User: How can a small protein grip a surface where greasy patches lie among acidic side chains that are costly to strip of water? The surface belongs to the bacterial antitoxin HigA, and the binder is a 63-residue minibinder.

Target: MKQVKHISPIRSERDYENALREIDELIDSKPGTPGFDRLEVLSILTEAWEEQYHPIYTGDIDPVDVIRFWLEQNNLTRKDLEPYIGSRAKVSEVLSGKRPLSMLMIRKLVGAGIPADLLIKPILLDKAA

Starting binder: MRRLLDRLMRKAKGRRLIVFLFWPLEQGNEEAAEEIMEVIEEEMPKGAVRLTRKAVRRFRERQ

This is the structural model for those sequences.
């Protein structure tokens, strides 16, 4: 009948911590094995528990912060944004939040290597601003 | 870097967090990736941290 180990819901923090220990035991399981399948199931269960009881409260990622990170990661300065955004004044306005990124600016920044997913806000921003 | 990273990490969700970590990894910037991973280990739920470590290990095995 039931061939493999039980899969039990997570109903308490203790169940969650037990699931984490089991994940540690299975983390290096190879695809195609029962251990790998169990690892995937436990990952889904622990993710669900974490969304409910250990949420990371999300604001939207601010594209300006992504741009600042990109500059720091590449040892670039505000001047290096001018090819993508425009004049020094326009760069200053974008970085201060006074000017939104246009689609042209976004396309250029994506072309420079910034992942589009980090520059394009989710649809949830249609009303909230 | 650390303060800006903290702000971004607190706002990132699952998939976007993975994109954010793997961005410097793909660029060969191990120093930046390690800094991001340290923040992840401090701020993210324990299950997410474990799965992220596995993903990084898999990525490095393909190098």
């Amino acid at each position: 009948m039931k061939q493999v180990k039980h899969i039990s819901p997570i109903r308490s923090e203790r169940d969650y911590e037990n699931a984490l220990r089991e994940i540690d035991e299975l983390i290096d399981s190879k695809p195609g094995t029962p251990g790998f399948d169990r690892l995937e199931v436990l990952s889904i269960l622990t993710e669900a528990w974490e969304e409910q009881y250990h949420p990371i409260y999300t604001g939207d990622i601010d594209p300006v912060d992504v741009i600042r990170f990109w500059l720091e990661q590449n040892n670039l300065t505000r001047k290096d944004l001018e090819p993508y955004i425009g004049s020094r004044a326009k760069v200053s306005e974008v970085l201060s939040g006074k000017r939104p990124l246009s689609m042209l600016m976004i396309r250029k920044l994506v072309g420079a290597g910034i992942p589009a997913d980090l520059l394009i806000k989710p649809i949830l921003l249609d009303k909230a601003a | 870097m650390r303060r800006l990273l903290d702000r971004l990490m607190r706002k990132a969700k699952g998939r976007r967090l993975i994109v954010f970590l793997f961005w410097p990894l793909e660029q060969g910037n191990e120093e930046a990736a390690e800094e991001i991973m340290e923040v992840i280990e401090e701020e993210m739920p324990k299950g997410a941290v474990r799965l992220t470590r596995k993903a990084v290990r898999r990525f490095r095995e393909r190098q």

Advisor: It needs to cover the grease while leaving the charges either wet or paired. All structures and binding effects here are computed and untested by experiment. Each design changes the running best, initially the starting binder, and its changes carry forward only if it improves on it.

User: Does Arg16Glu/Val19Thr make the binder stick better?

Advisor: No, predicted binding stays roughly level. Position 16 trades a hydrogen bond to the backbone of target Asp117 for a salt bridge with target Lys121. Binder Thr19 still touches target Pro115 and Leu118 and adds a hydrogen bond to Asp117. The gains and losses may cancel.

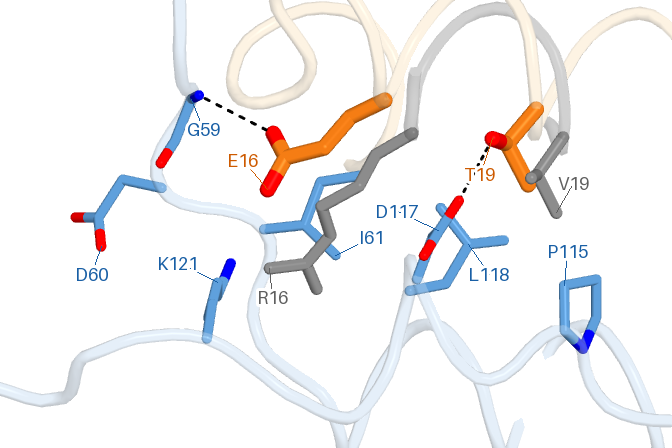
Arg16Glu/Val19Thr near target Asp117 and Lys121, old binder overlaid on the new pose, with old side chains gray, new ones orange and target residues blue. Dashes in these pictures mark polar contacts in a single prediction; a bond that most other predictions lack is treated as absent in the text.

User: Should I expect Leu4Ile/Lys13Arg/Lys46Arg to leave binding intact?

Advisor: Yes, it is predicted to stay about the same. Binder Arg13 extends from target Thr58 to Ile56 and Tyr57, and binder Arg46 pairs with target Glu17. However, position 4 loses its hold on target Asp65, Arg68 and Phe69, perhaps offsetting this.

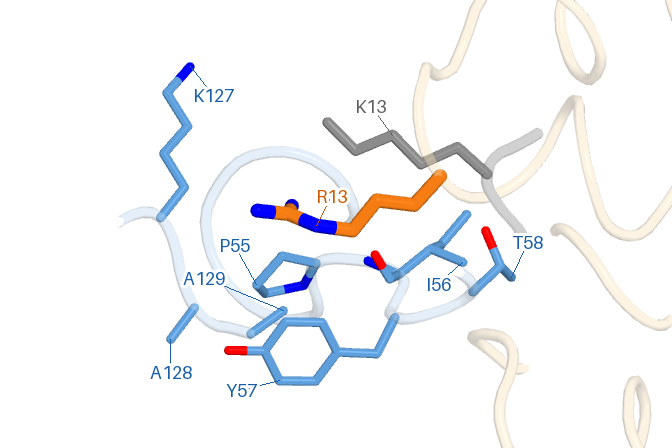
Lys13Arg beside target Ile56, Tyr57 and Thr58.

User: Up, down or flat for Leu4His/Lys13Ser/Trp23Ile?

Advisor: Down, in the prediction, with no reliable pose. Binder Trp23 ordinarily sits among target Val66, Phe69, Trp70, Ile114, Pro115 and Leu118, and hydrogen-bonds to the Gly113 backbone. Isoleucine lacks both its breadth and its ring NH, a plausible cause, though the other changes could contribute.

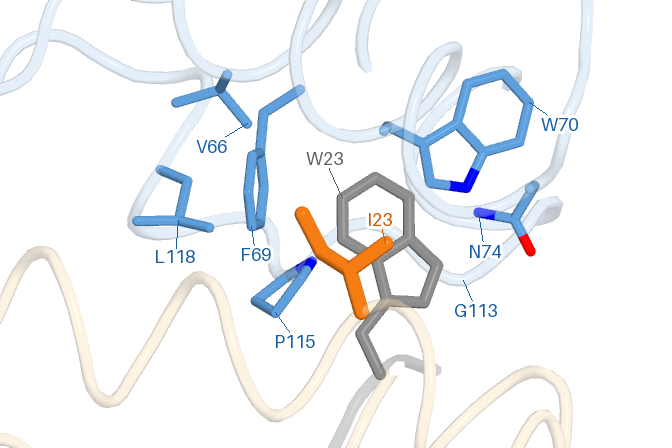
Trp23Ile near target Phe69, Trp70 and Pro115.

User: Does Arg7Thr/Ala12Ser/Ile36Phe tighten or loosen the modelled complex?

Advisor: It loosens it, and the binder's placement becomes uncertain. Threonine cannot reproduce binder Arg7's salt bridge with target Asp65, and serine adds polarity where binder Ala12 meets target Ile61. Binder Ile36 has no consistent target contact, so any effect there may be indirect.

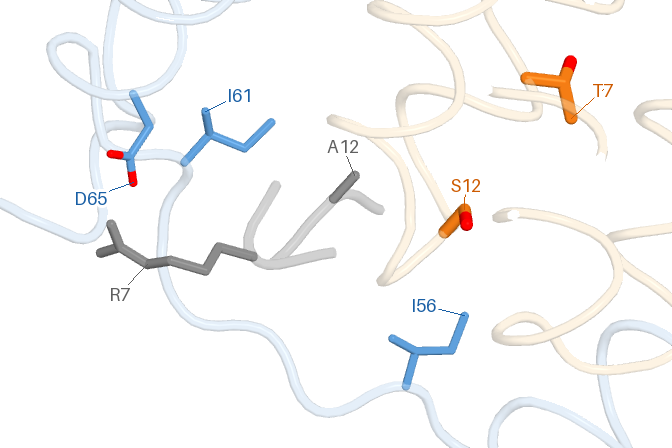
Ala12Ser/Arg7Thr overlaid on the earlier pose, near target Ile61 and Asp65.

User: What consequence does Arg10Lys/Lys46Met have?

Advisor: Predicted binding becomes much weaker, without a trustworthy pose. Binder Arg10 has no lasting target contact, while binder Lys46 rests on target Leu20, near acidic Glu17. Losing that positive charge may matter, but the old contacts hardly explain so large a drop.

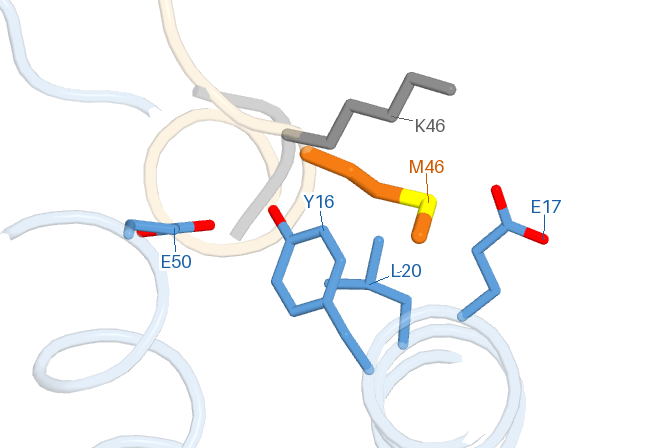
Lys46Met overlaid on the earlier pose, near target Glu17 and Leu20.

User: Does Asp6Arg/Lys11Tyr/Val19Lys strengthen or weaken the complex?

Advisor: It greatly weakens the predicted complex, leaving the pose unresolved. Binder Val19 lies on target Pro115 and Leu118, where lysine might bury a charge. Tyrosine also replaces the flexible binder Lys11 beside target Asp60 and Ile61. Binder Asp6 has no steady partner on the target.

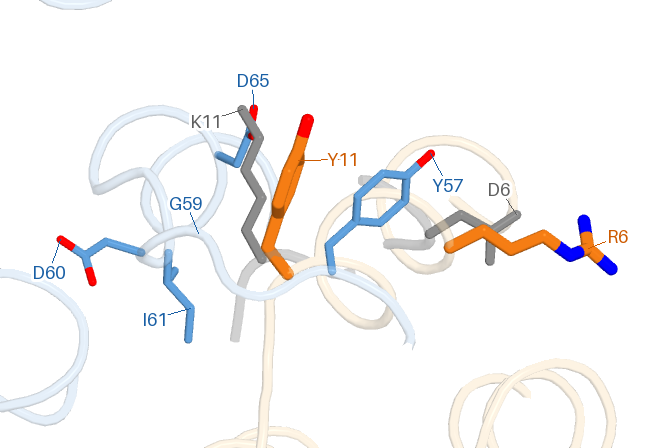
Lys11Tyr/Asp6Arg near target Asp60, Ile61 and Asp65.

User: Does Arg16Glu/Lys46Arg improve the grip?

Advisor: No, the predicted grip is about the same. Binder Glu16 hydrogen-bonds to the backbone of target Gly59 in place of Asp117, and binder Arg46 bridges to target Glu17. Binder Lys11 gains a backbone hydrogen bond with target Asp60, but binder Met44 leaves target Ile56.

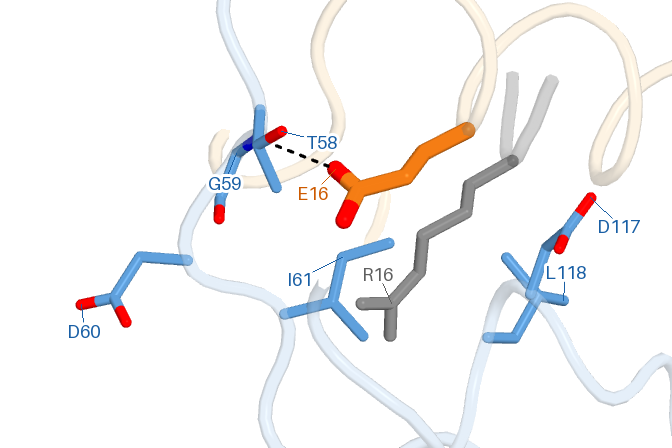
Arg16Glu near target Gly59 and Ile61, old binder overlaid on the new pose.

User: Will Ala48Val/Leu51Phe leave binding intact or change it?

Advisor: It should change it, much for the worse, and no dependable pose emerges. In the binder's fourth helix, Ala48 grazes target Glu50 and Leu51 rests on target Ser43. Enlarging both may keep that helix from seating.

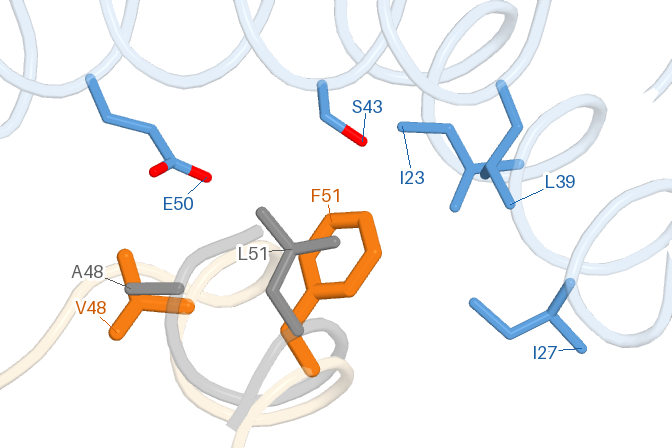
Leu51Phe/Ala48Val near target Ser43 and Glu50.

User: Up, down or flat for Ala12Gly/Gly47Glu/Arg50Thr?

Advisor: Flat, as computed, although the binder shifts. Binder Thr50 keeps arginine's contacts with target Leu20, Ile23 and Asp24, with a hydrogen bond replacing the salt bridge. Binder Gly12 loses target Ile61, and binder Glu47 approaches the like-charged target Glu17. A new salt bridge from binder Lys46 to target Asp24 may compensate.

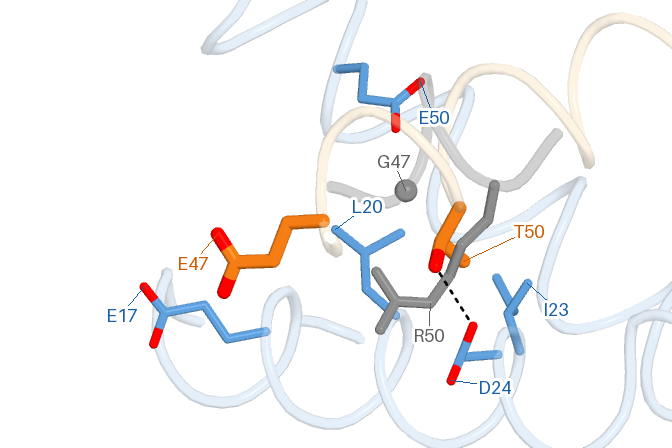
Arg50Thr/Gly47Glu near target Glu17, Leu20 and Asp24.

User: Is the modelled complex tighter or looser with Pro45Lys/Lys46Phe/Arg50Tyr?

Advisor: Far looser, with no credible placement. Binder Pro45, which rests on target Glu50 and Ile56, is replaced, and two positive side chains over target Leu20 become bulky rings. Since threonine is tolerated at position 50, crowding or the neighbouring changes seem likelier causes than losing that arginine's salt bridge alone.

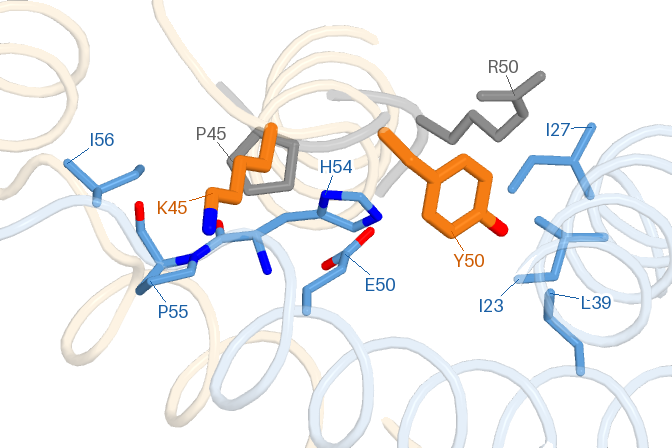
Arg50Tyr/Pro45Lys overlaid on the earlier pose, near target Ile23, Glu50 and Ile56.

User: What does Leu5Ile/Arg10Glu do to binding?

Advisor: Essentially nothing, by prediction. Binder Ile5 settles against target Phe69, which leucine only brushes. Position 10 stays clear of the target, probably explaining why its charge can be reversed.

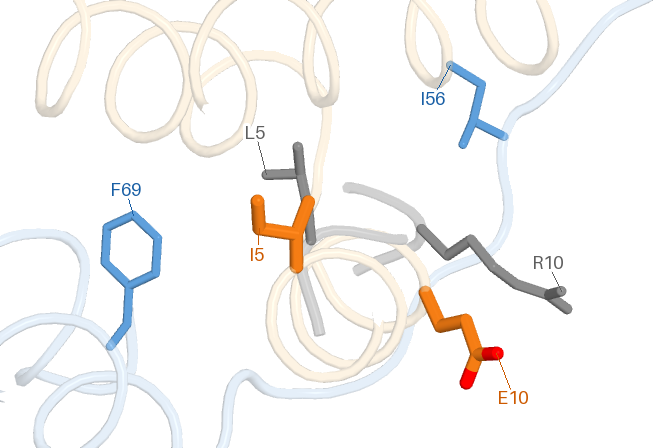
Leu5Ile/Arg10Glu with target Phe69 and Ile56.

User: Does Leu5Trp/Met9Phe strengthen or weaken the complex?

Advisor: It weakens the predicted complex, and the pose is doubtful. Tryptophan may be too large for position 5, at the edge of target Phe69. Binder Met9 has no regular target contact, so phenylalanine there might instead disturb the binder's own packing.

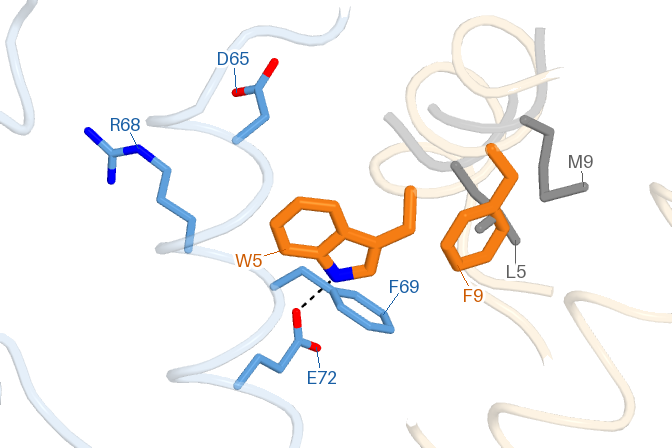
Leu5Trp/Met9Phe near target Arg68, Phe69 and Glu72.

User: Does the binder stick better with Leu4Ile/Lys13Arg/Pro24Met?

Advisor: Yes, predicted binding improves, and this becomes the running best. Binder Ile4 keeps leucine's contacts with target Asp65, Arg68 and Phe69, and binder Arg13 stays on target Thr58. Binder Met24 reaches target Phe69, whereas proline only skims Gln73. Extra cover for that ring and removing a proline from the second helix could both help, though Pro24Met is never seen alone.

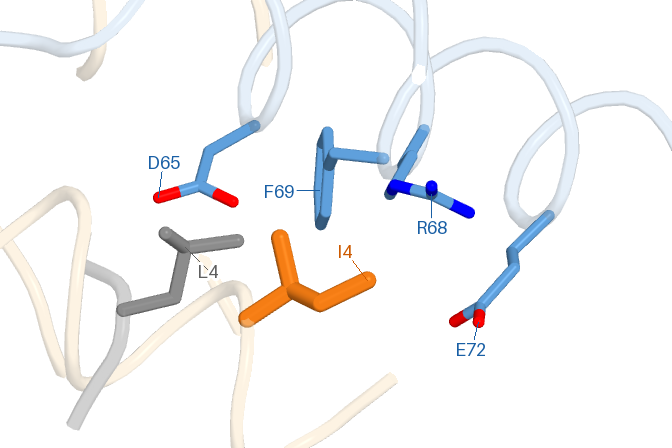
Leu4Ile against target Asp65, Arg68 and Phe69.

User: Should binding survive Leu5Val/Ala12Asp intact?

Advisor: No, it is expected to be much worse, and the pose cannot be trusted. Valine shortens a side chain now touching target Phe69. Binder Asp12 would put a negative charge against target Ile61 and near Asp60, plausibly costlier than the loss of contact tolerated with glycine.

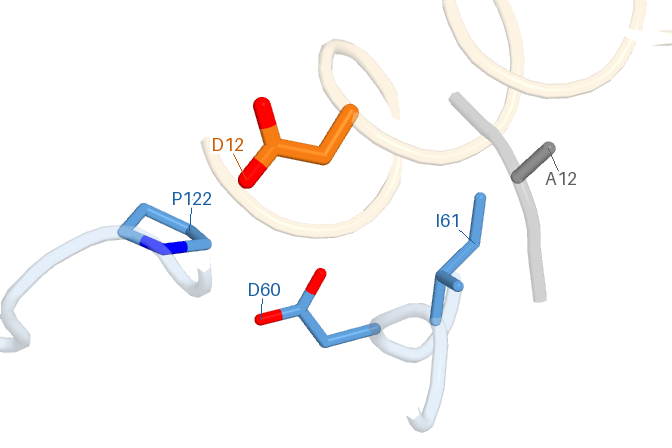
Ala12Asp overlaid on the earlier pose, near target Asp60 and Ile61.

User: Up, down or flat for Leu8Ala/Lys11Glu?

Advisor: Down, in the model. Alanine gives up binder Leu8's contacts with target Asp65, Val66 and Phe69. The binder shifts, and its Glu11 ends up near the like-charged target Glu51. Binder Arg7 pairs with that glutamate, apparently without making up for the lost packing.

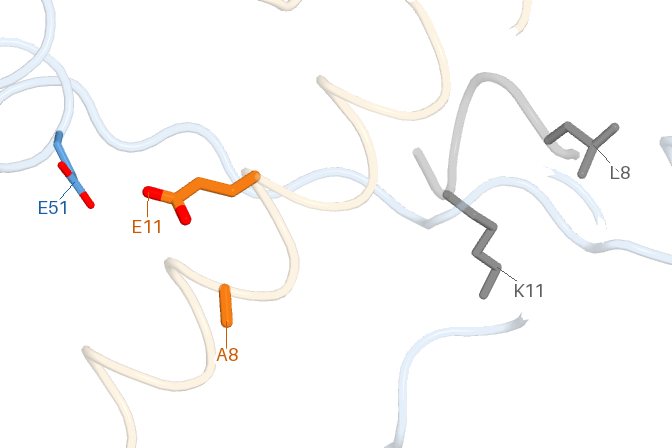
Lys11Glu/Leu8Ala with target Glu51, old binder overlaid on the new pose.

User: Does Ile4Lys/Lys11Trp/Gln27Leu tighten or loosen the modelled complex?

Advisor: It loosens it greatly, leaving no convincing pose. Binder Lys4 would bring positive charge beside target Arg68 and Phe69, and tryptophan may crowd target Asp60 and Ile61. Binder Gln27 only skirts target Gln73 and Asn74. The effects cannot be separated.

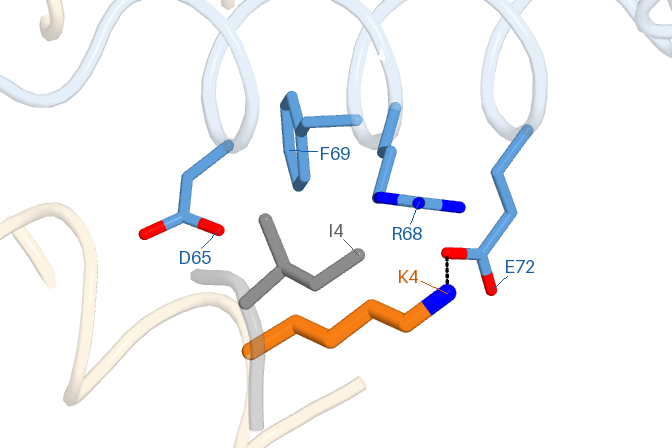
Ile4Lys near target Arg68 and Phe69.

User: What follows for binding from Arg15Lys/Lys46Glu?

Advisor: Predicted binding becomes weaker. Position 15 swaps its salt bridge with target Asp117 for ones with target Glu47 and Glu51, and binder Lys11 loses target Ile61. Binder Glu46 still touches target Leu20, but its charge probably suits the acidic surroundings poorly.

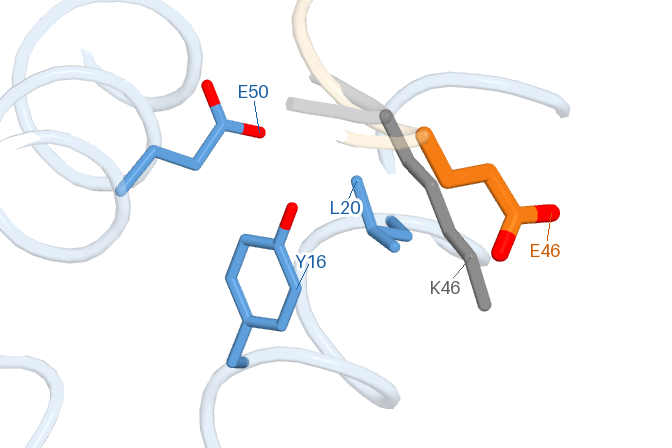
Lys46Glu near target Tyr16, Leu20 and Glu50.

User: Does Arg16Glu/Lys46Arg strengthen or weaken the current running best?

Advisor: It greatly strengthens the predicted complex, making this the new running best. Binder Arg46 bridges to both target Glu13 and Glu17 while staying on Leu20. Binder Glu16 gives up arginine's bonds to target Asp117 and Ile120, but hydrogen-bonds to the Gly59 backbone and touches Ile61 and Leu118. Binder Lys11 adds a backbone hydrogen bond with target Asp60. The same pair is neutral on the starting binder, so its benefit appears to depend on the changes already carried forward.

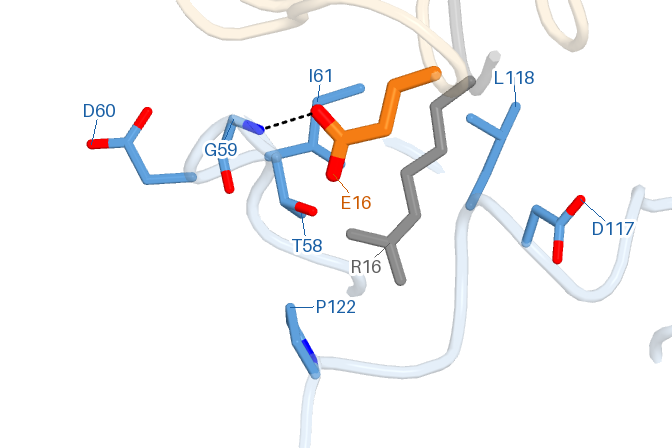
Arg16Glu near target Gly59, Ile61 and Leu118.

User: Does Phe20Ile/Met24Lys/Asn29His make the binder stick better?

Advisor: No, predicted binding is much worse. Position 20 keeps target Leu118 but loses Phe69, and binder Lys24 sets a charged side chain against that ring. Position 29 loses its hydrogen bond to target Gln73. Poorer nonpolar cover of Phe69 is a likely contributor.

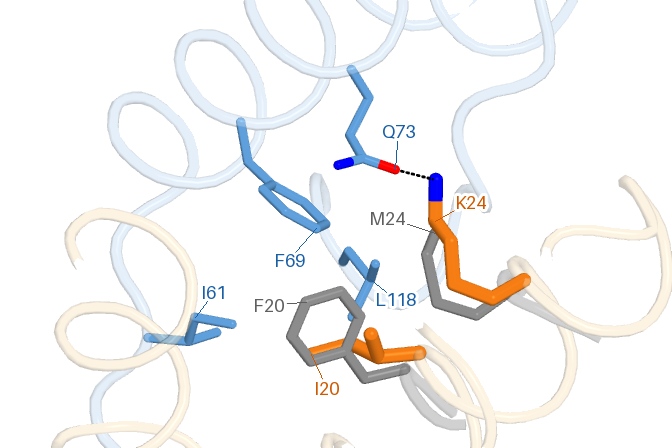
Phe20Ile/Met24Lys near target Phe69 and Leu118.

User: Which design is best overall, and what does this target want?

Advisor: The best carries Leu4Ile/Lys13Arg/Arg16Glu/Pro24Met/Lys46Arg, with a confidently modelled interface and predicted binding far better than the starting binder's.

Final binder: MRRILDRLMRKARGRELIVFLFWMLEQGNEEAAEEIMEVIEEEMPRGAVRLTRKAVRRFRERQ

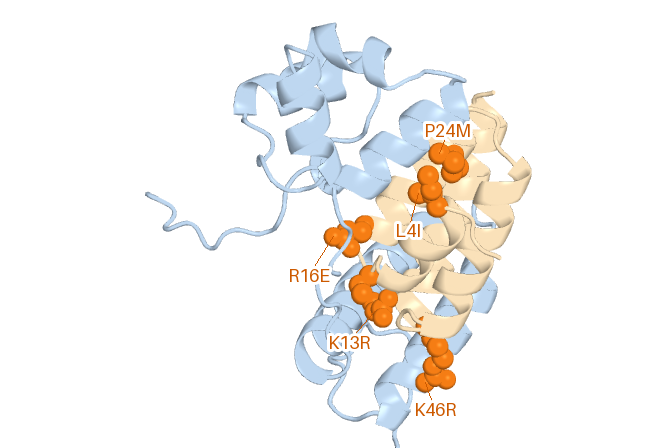
The whole final complex, target pale blue and binder pale orange, with side chains that differ from the start as orange spheres.

The predictions favor nonpolar cover around target Phe69 and Leu118: moderately sized aliphatic side chains at binder positions 4, 5 and 8, with Phe20, Trp23 and Met24. Beside target Ile61, they favor a small, uncharged residue at binder position 12 and, alongside the other retained changes, Glu16 reaching the target backbone.

Elsewhere they favor positive partners for the target's acids: binder Arg7 for Asp65, Arg15 for Asp117, and Arg46 for Glu13 and Glu17. Binder Arg50 and Arg57 pair with target Asp24 and Asp28, though threonine can serve at 50.

They disfavor shrinking binder positions 8, 20 or 23, adding bulky rings at 5, 11 or 51, introducing charge at 4, 12, 19 or 24, and removing the positive charge at 46. Because these changes come in groups, each position's individual role remains an inference.